Designing a nanobody against an FBP domain-containing protein

The target is an FBP domain-containing protein from a Candidatus Saccharibacteria bacterium: MHTVSRQELEDLLKQANIKPRLKRELRFVPEEITHWKERDFLAVLNKSKSEGVLIIPRAEATRILPFRLQKRTANASGRVEAIICDICATWQRGSNSAIISIVDSDKSSRSFLCCQDLDCSLHVRDITPAAAISRTQLRETMTVEDRIERLNQRLNEKF

The starting nanobody, numbered sequentially rather than by an antibody scheme: QVKLEESGGGSVQAGGSLRLSCAASGHISSLYIMGWFRQVPGKEREGVARIVSGYDITWYADSVRDRFTISQDNAKNTVYLQMNSLKLEDTAIYYCTLVDLDVGDDEEPIEVWGQGTQVTVSS

All structures and outcomes here come from computational prediction, not measurement.

1. The binder's Asp105, in CDR3, rests against target Arg93 and hydrogen-bonds to Ser95, while its Glu108 grazes Arg93. With D105Y/E108K, is binding tightened or loosened? Greatly loosened, the prediction says. The variant cannot be placed reliably on the target. Tyrosine may be too bulky for the aspartate's spot, and lysine may repel Arg93.

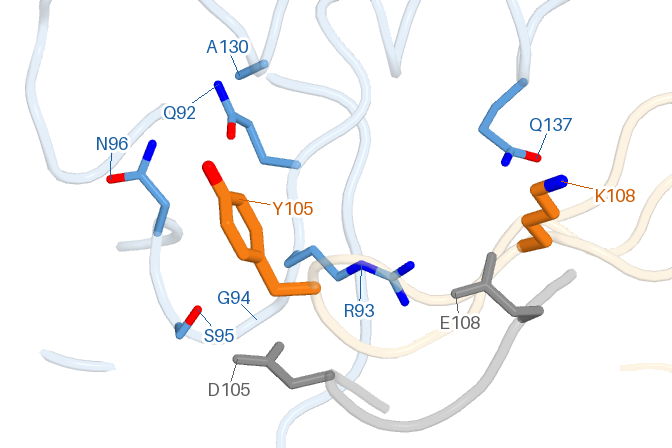
Overlay of D105Y/E108K near target Arg93 and Ser95, with old side chains gray, new ones orange and target residues blue. Dashes in these pictures mark polar contacts in a single prediction; the text counts only contacts that most of the models share.

2. The binder's Leu101 and Val103 both lie against target Trp91, and Leu101 also forms a backbone hydrogen bond to it. After L101P/V103T, does the nanobody bind more or less avidly? Far less avidly, as modelled. No dependable arrangement emerges. Proline restricts the backbone and threonine adds polarity, so either could spoil the fit against the tryptophan ring.

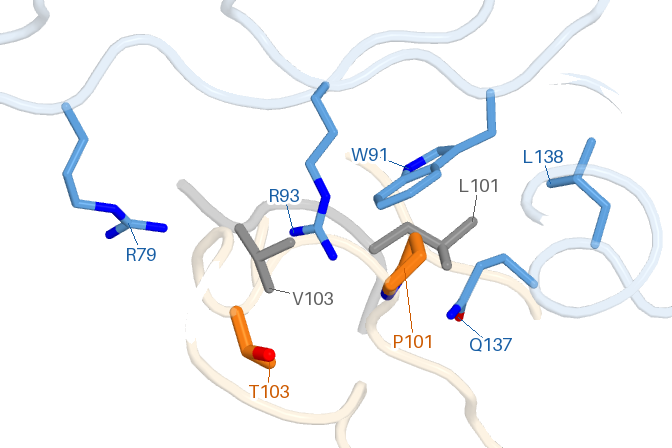
Overlay of L101P/V103T around target Trp91.

3. The binder's Arg50, in CDR2, only brushes target Glu140, as its Val99, in CDR3, does target Gln137. How does R50K/V99P compare in affinity with the best design so far? It is predicted to fall far short. Its placement is uncertain, and such faint original contacts explain little, though proline might distort CDR3.

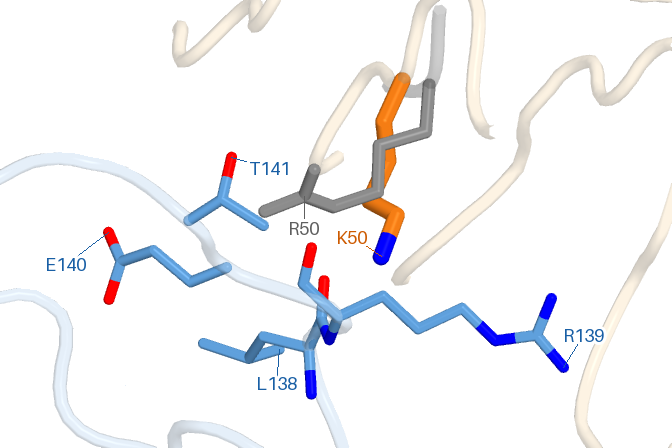
Overlay of R50K near target Arg139 and Glu140.

4. The binder's Tyr55, in CDR2, leans on target Ile84, and its Leu101 on target Trp91. Does Y55S/L101F bind more tightly or more loosely? Much more loosely, by prediction. The model finds no convincing complex. Serine probably leaves Ile84 less covered, while phenylalanine may crowd Trp91.

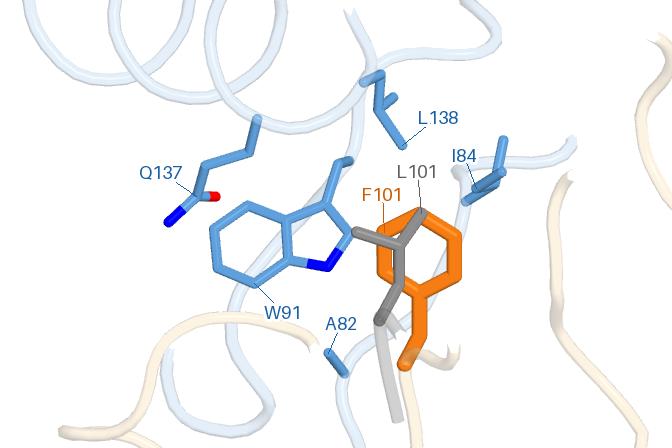
L101F beside target Ile84 and Trp91.

5. The binder's Leu101 and Pro109 both touch target Trp91. Does L101M/P109M make the association less stable? Yes, computed stability drops sharply, and the starting design remains the best so far. The new contacts cannot be trusted. Methionine is also hydrophobic, so the loss suggests that shape or loop stiffness matters too.

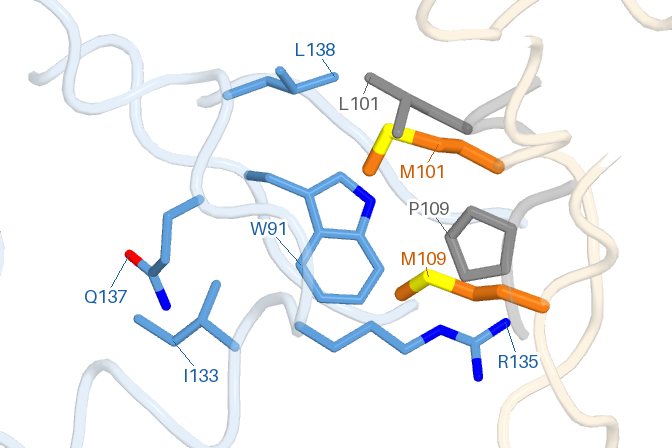
L101M/P109M near target Trp91, Gln137 and Leu138.

6. The binder's Ile33, in CDR1, sits against target Leu138, and its Arg50 skims target Glu140. With I33L/R50S, is binding tightened or loosened? Tightened, according to the model, and both mutations are carried forward. The binder shifts: Leu33 meets target Gln137, Ser50 has no lasting contact, and Pro109 leaves target Trp91. In CDR2, Ile57 reaches target Glu140, Thr58 pairs backbones with target Thr141, and Trp59 meets target Leu138. Removing the long arginine may let CDR2 settle closer, although either mutation could be responsible.

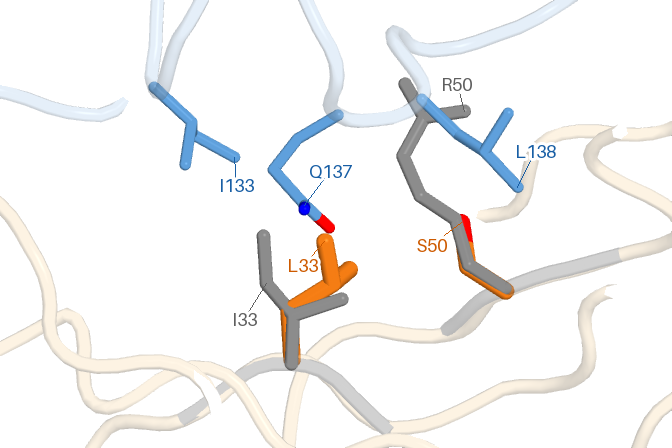
Overlay of I33L/R50S near target Gln137 and Leu138.

7. The binder's Thr58 and Gly104 make backbone hydrogen bonds to target Thr141 and Arg93, respectively. After T58E/G104Q, does the nanobody bind more or less avidly? More avidly, the prediction suggests, so both mutations stay. Both bonds survive, and Gln104 also lies along target Arg79 and hydrogen-bonds to the backbone of Val80. The salt bridge with Arg79 passes from binder Asp102 to Glu107, while binder Asp105 stops resting on target Ser95. Glutamine's reach and polar tip plausibly help, but Glu58 may contribute too.

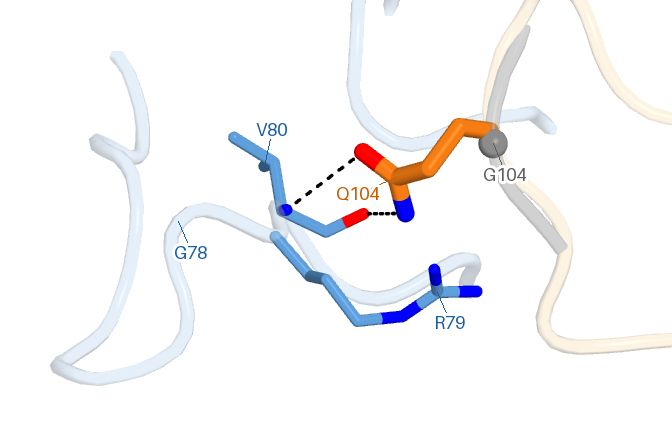
G104Q beside target Arg79 and Val80.

8. The binder's Ile57 touches target Ile84, Ala89 and Glu140. Its Asp102 hydrogen-bonds with target Arg79 and Ala82 but sits near the similarly charged Glu81. How does I57M/D102G compare in affinity with the best design so far? It is predicted to outperform that design, and replaces it. Met57 keeps Ile84 and Ala89, and Gly102 keeps the backbone bond to Arg79. The binder shifts, bringing Leu33 and framework Phe37 against target Arg139. Binder Trp59 gains a hydrogen bond to target Thr141 as Glu58 loses its own. Relief of repulsion from Glu81 is a plausible reason, though methionine's share is unknown.

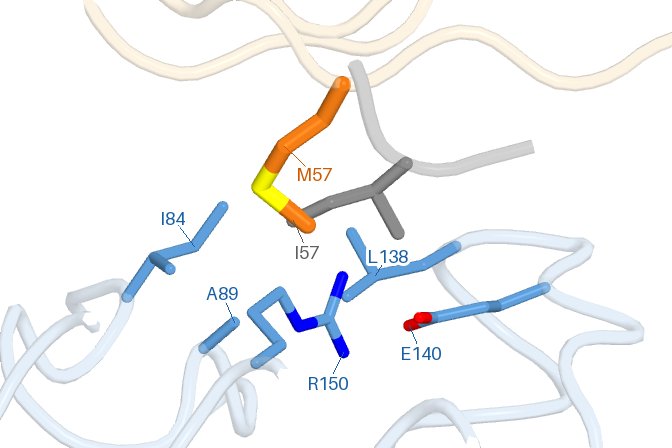
I57M among target Ile84, Ala89 and Glu140.

9. The binder's Gly102 bonds to target Arg79, and its Gln104 engages target Arg79, Val80 and Arg93. Does G102D/Q104G bind more tightly or more loosely? Much more loosely, as computed. Asp102 gains a salt bridge with Arg79 but again approaches target Glu81, and Gly104 keeps only the backbone bond to Arg93. Since binder Met57 and Glu58 remain, this reversal suggests that at least one of Gly102 and Gln104 matters in its own right.

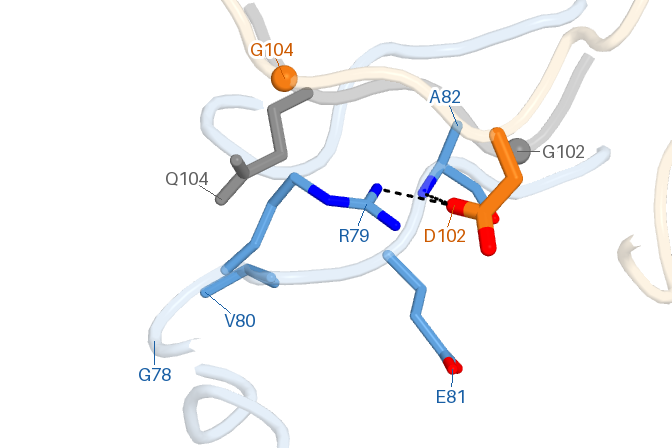
G102D/Q104G beside target Arg79, Val80 and Glu81.

10. The binder's Ser50 grazes target Leu138, while its Asp105 now hydrogen-bonds with target Gly94 and Ser95. Does S50A/D105Y make the association less stable? Yes, far less stable in the model. Ala50 has no steady partner, Tyr105 turns to target Arg79, and hydrogen bonds from binder Trp59, Gly102 and Gln104 disappear. Aspartate's compact carboxylate probably suits this target loop better than a large ring does.

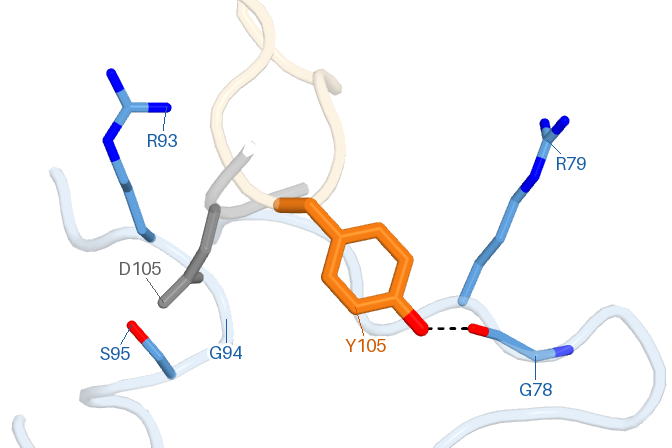
D105Y near target Arg79, Gly94 and Ser95.

11. The binder's Leu31, in CDR1, covers target Ile83 and Ile84. Its Glu107 forms a salt bridge with target Arg79 and a backbone bond to Arg93. With L31V/E107Q, is binding tightened or loosened? Predicted binding is greatly loosened. Val31 reaches only Ile84, and Gln107 keeps the backbone bond without the salt bridge. Shorter reach and lost charge could each be costly.

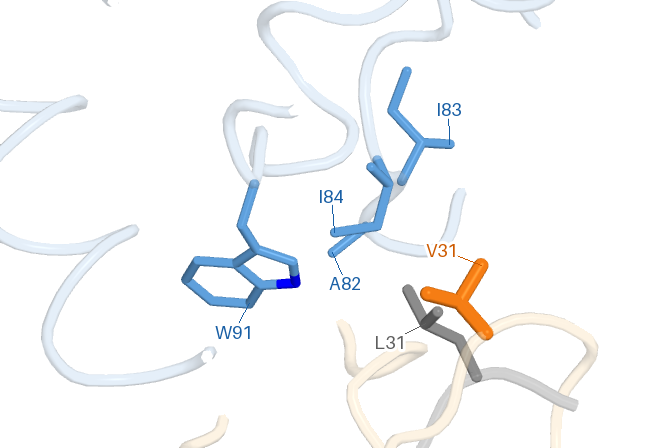
L31V beside target Ile83 and Ile84.

12. The binder's Leu31 contacts target Ile83 and Ile84, and its Pro109 now rests against target Trp91 and Gln137. After L31R/P109D, does the nanobody bind more or less avidly? Far less avidly, by prediction. No reliable complex is found. Both mutations put charges against hydrophobic surfaces, which probably cannot repay the cost of stripping away their water.

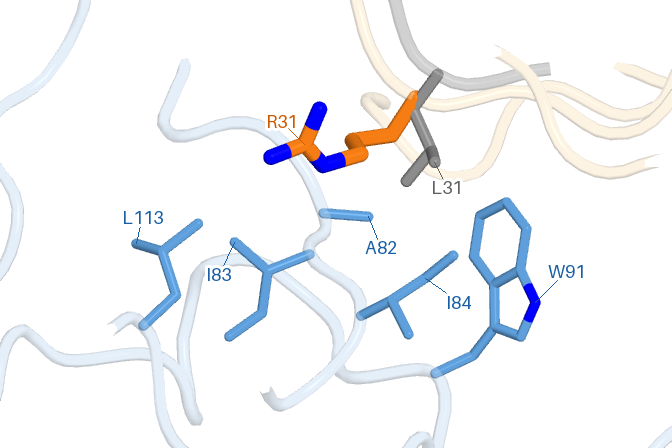
L31R near target Ile83, Ile84 and Trp91.

13. The binder's Gly102 and Gln104 both contact target Arg79, with Gln104 also bonding to target Val80 and Arg93. How does G102S/Q104F compare in affinity with the best design so far? Its computed affinity falls far short. Phe104 spreads over target Asn75, Arg79, Val80 and Glu81 but cannot hydrogen-bond to Val80, and Ser102 loses the backbone bond to Arg79. Broader contact apparently fails to replace well-placed hydrogen bonds.

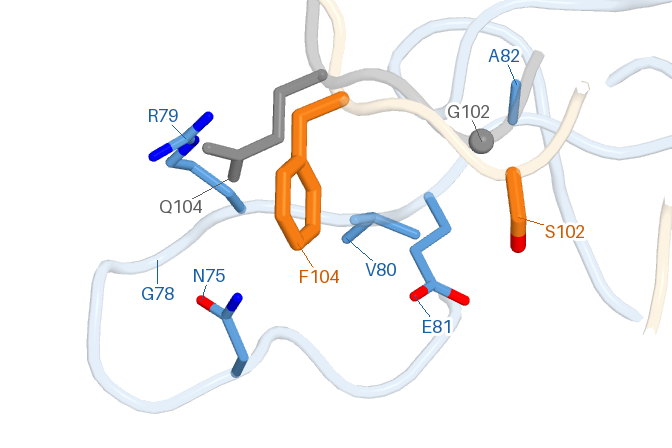
G102S/Q104F among target Asn75, Arg79, Val80 and Glu81.

14. The binder's Ser29, in CDR1, brushes target Glu81, and its Glu108 now forms a salt bridge with target Arg93. Does S29G/E108G bind more tightly or more loosely? Much more loosely, the model indicates. Neither glycine holds a contact, and binder Leu101 and Pro109 stop pressing against target Trp91. Besides losing the salt bridge, CDR3 may become too flexible.

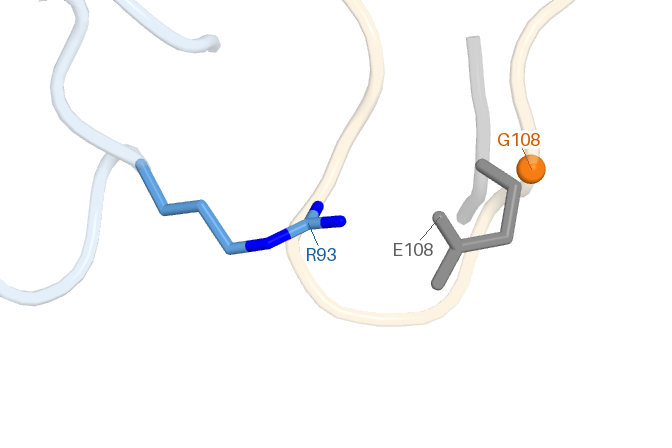
E108G beside target Arg93.

15. The binder's Leu33 lies against target Leu138 and Arg139, and its Asp105 bonds to target Gly94 and Ser95. Does L33M/D105A make the association less stable? Yes, predicted stability falls steeply. The variant's placement is unresolved. Alanine cannot make aspartate's side-chain hydrogen bonds, a reason that also fits both D105Y variants, though each has a second mutation.

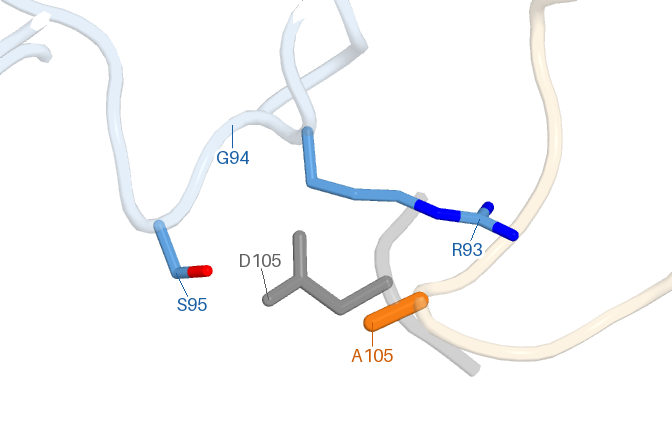
Overlay of D105A near target Gly94 and Ser95.

16. The binder's Ser29 lightly touches target Glu81, and its Gly102 bonds through the backbone to target Arg79. With S29D/G102L, is binding tightened or loosened? Greatly loosened, as modelled. Asp29 finds no stable partner, and Leu102 meets Glu81 while losing the Arg79 bond. Together with the aspartate and serine variants, this hints that position 102 does best without a side chain.

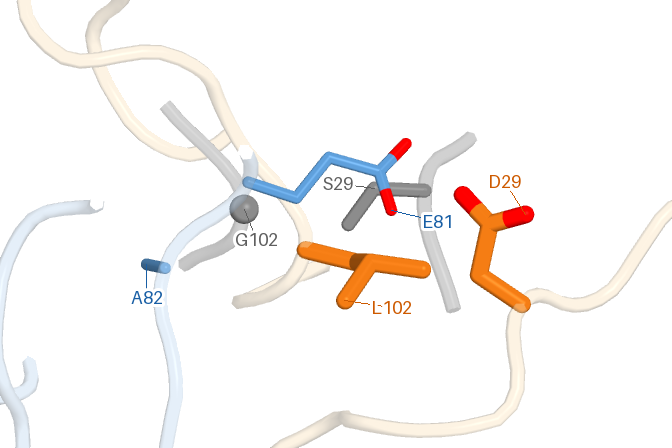
S29D/G102L near target Glu81 and Ala82.

17. The binder's Leu31 spans target Ile83 and Ile84, and its Tyr55 also touches Ile84. After L31I/Y55L, does the nanobody bind more or less avidly? Far less avidly, the computation suggests. Ile31 retains only Ile83, while Leu55 still meets Ile84. Both replacements are hydrophobic, so this strand seems to need particular shapes as well.

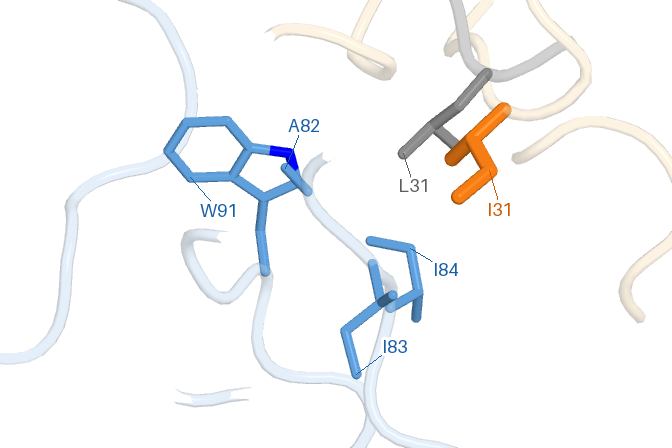
L31I beside target Ile83 and Ile84.

18. The binder's Thr97, in CDR3, skims target Arg139, while its Val103 touches target Trp91 and pairs backbones with Ala82. How does T97Q/V103A compare in affinity with the best design so far? It is predicted to fall far short. Gln97 hydrogen-bonds to Arg139, but binder Glu111 loses its salt bridge there, and Ala103 gives up both of valine's interactions. These losses probably outweigh the new bond.

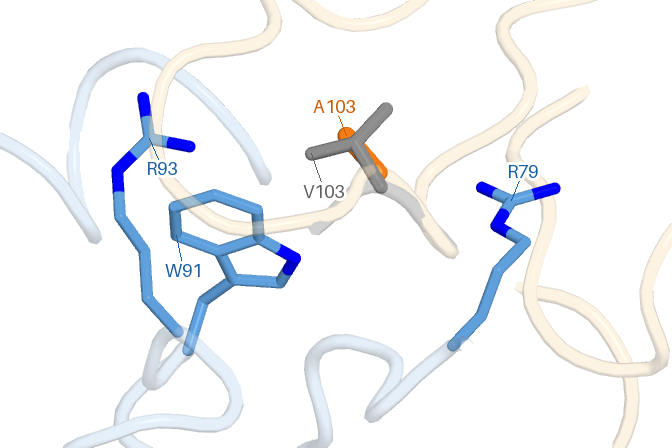
V103A near target Arg79, Trp91 and Arg93.

The best design overall is variant 8, which carries I33L/R50S/I57M/T58E/D102G/G104Q and is predicted to bind far better than the start: QVKLEESGGGSVQAGGSLRLSCAASGHISSLYLMGWFRQVPGKEREGVASIVSGYDMEWYADSVRDRFTISQDNAKNTVYLQMNSLKLEDTAIYYCTLVDLGVQDDEEPIEVWGQGTQVTVSS

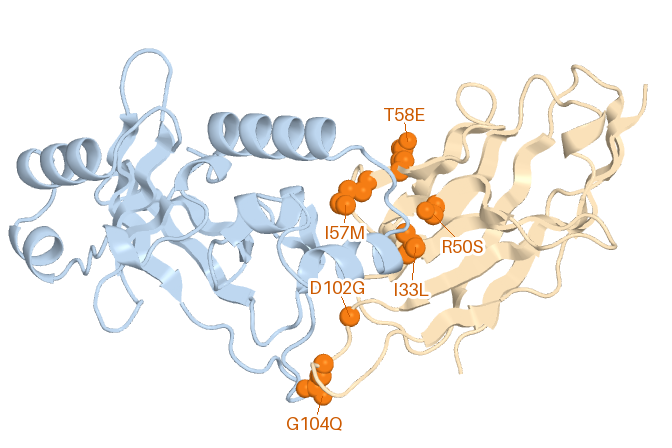
The whole final complex, with the target pale blue, the binder pale orange and side chains that differ from the start as orange spheres.

What does this target want from a binder? Mutations come in pairs throughout, so individual preferences are inferences. The predictions favor closely fitted hydrophobic side chains over the target's strands: binder Leu31, Val52, Tyr55 and Met57 around target Ile84, and binder Leu101, Val103 and Pro109 around target Trp91. Nearby, they favor binder Leu33 and Phe37 against target Arg139, binder Trp59 against target Thr141, and serine at binder position 50.

Along the target's loops, the predictions favor polar partners from CDR3: Gln104 for the backbone of target Val80, Asp105 for target Gly94 and Ser95, and Glu107, Glu108 and Glu111 for target Arg79, Arg93 and Arg139, respectively. They disfavor removing those partners, placing charge or bulk at binder position 102 beside target Glu81, and shrinking, reshaping or charging the residues that cover target Ile83, Ile84 and Trp91 in this design.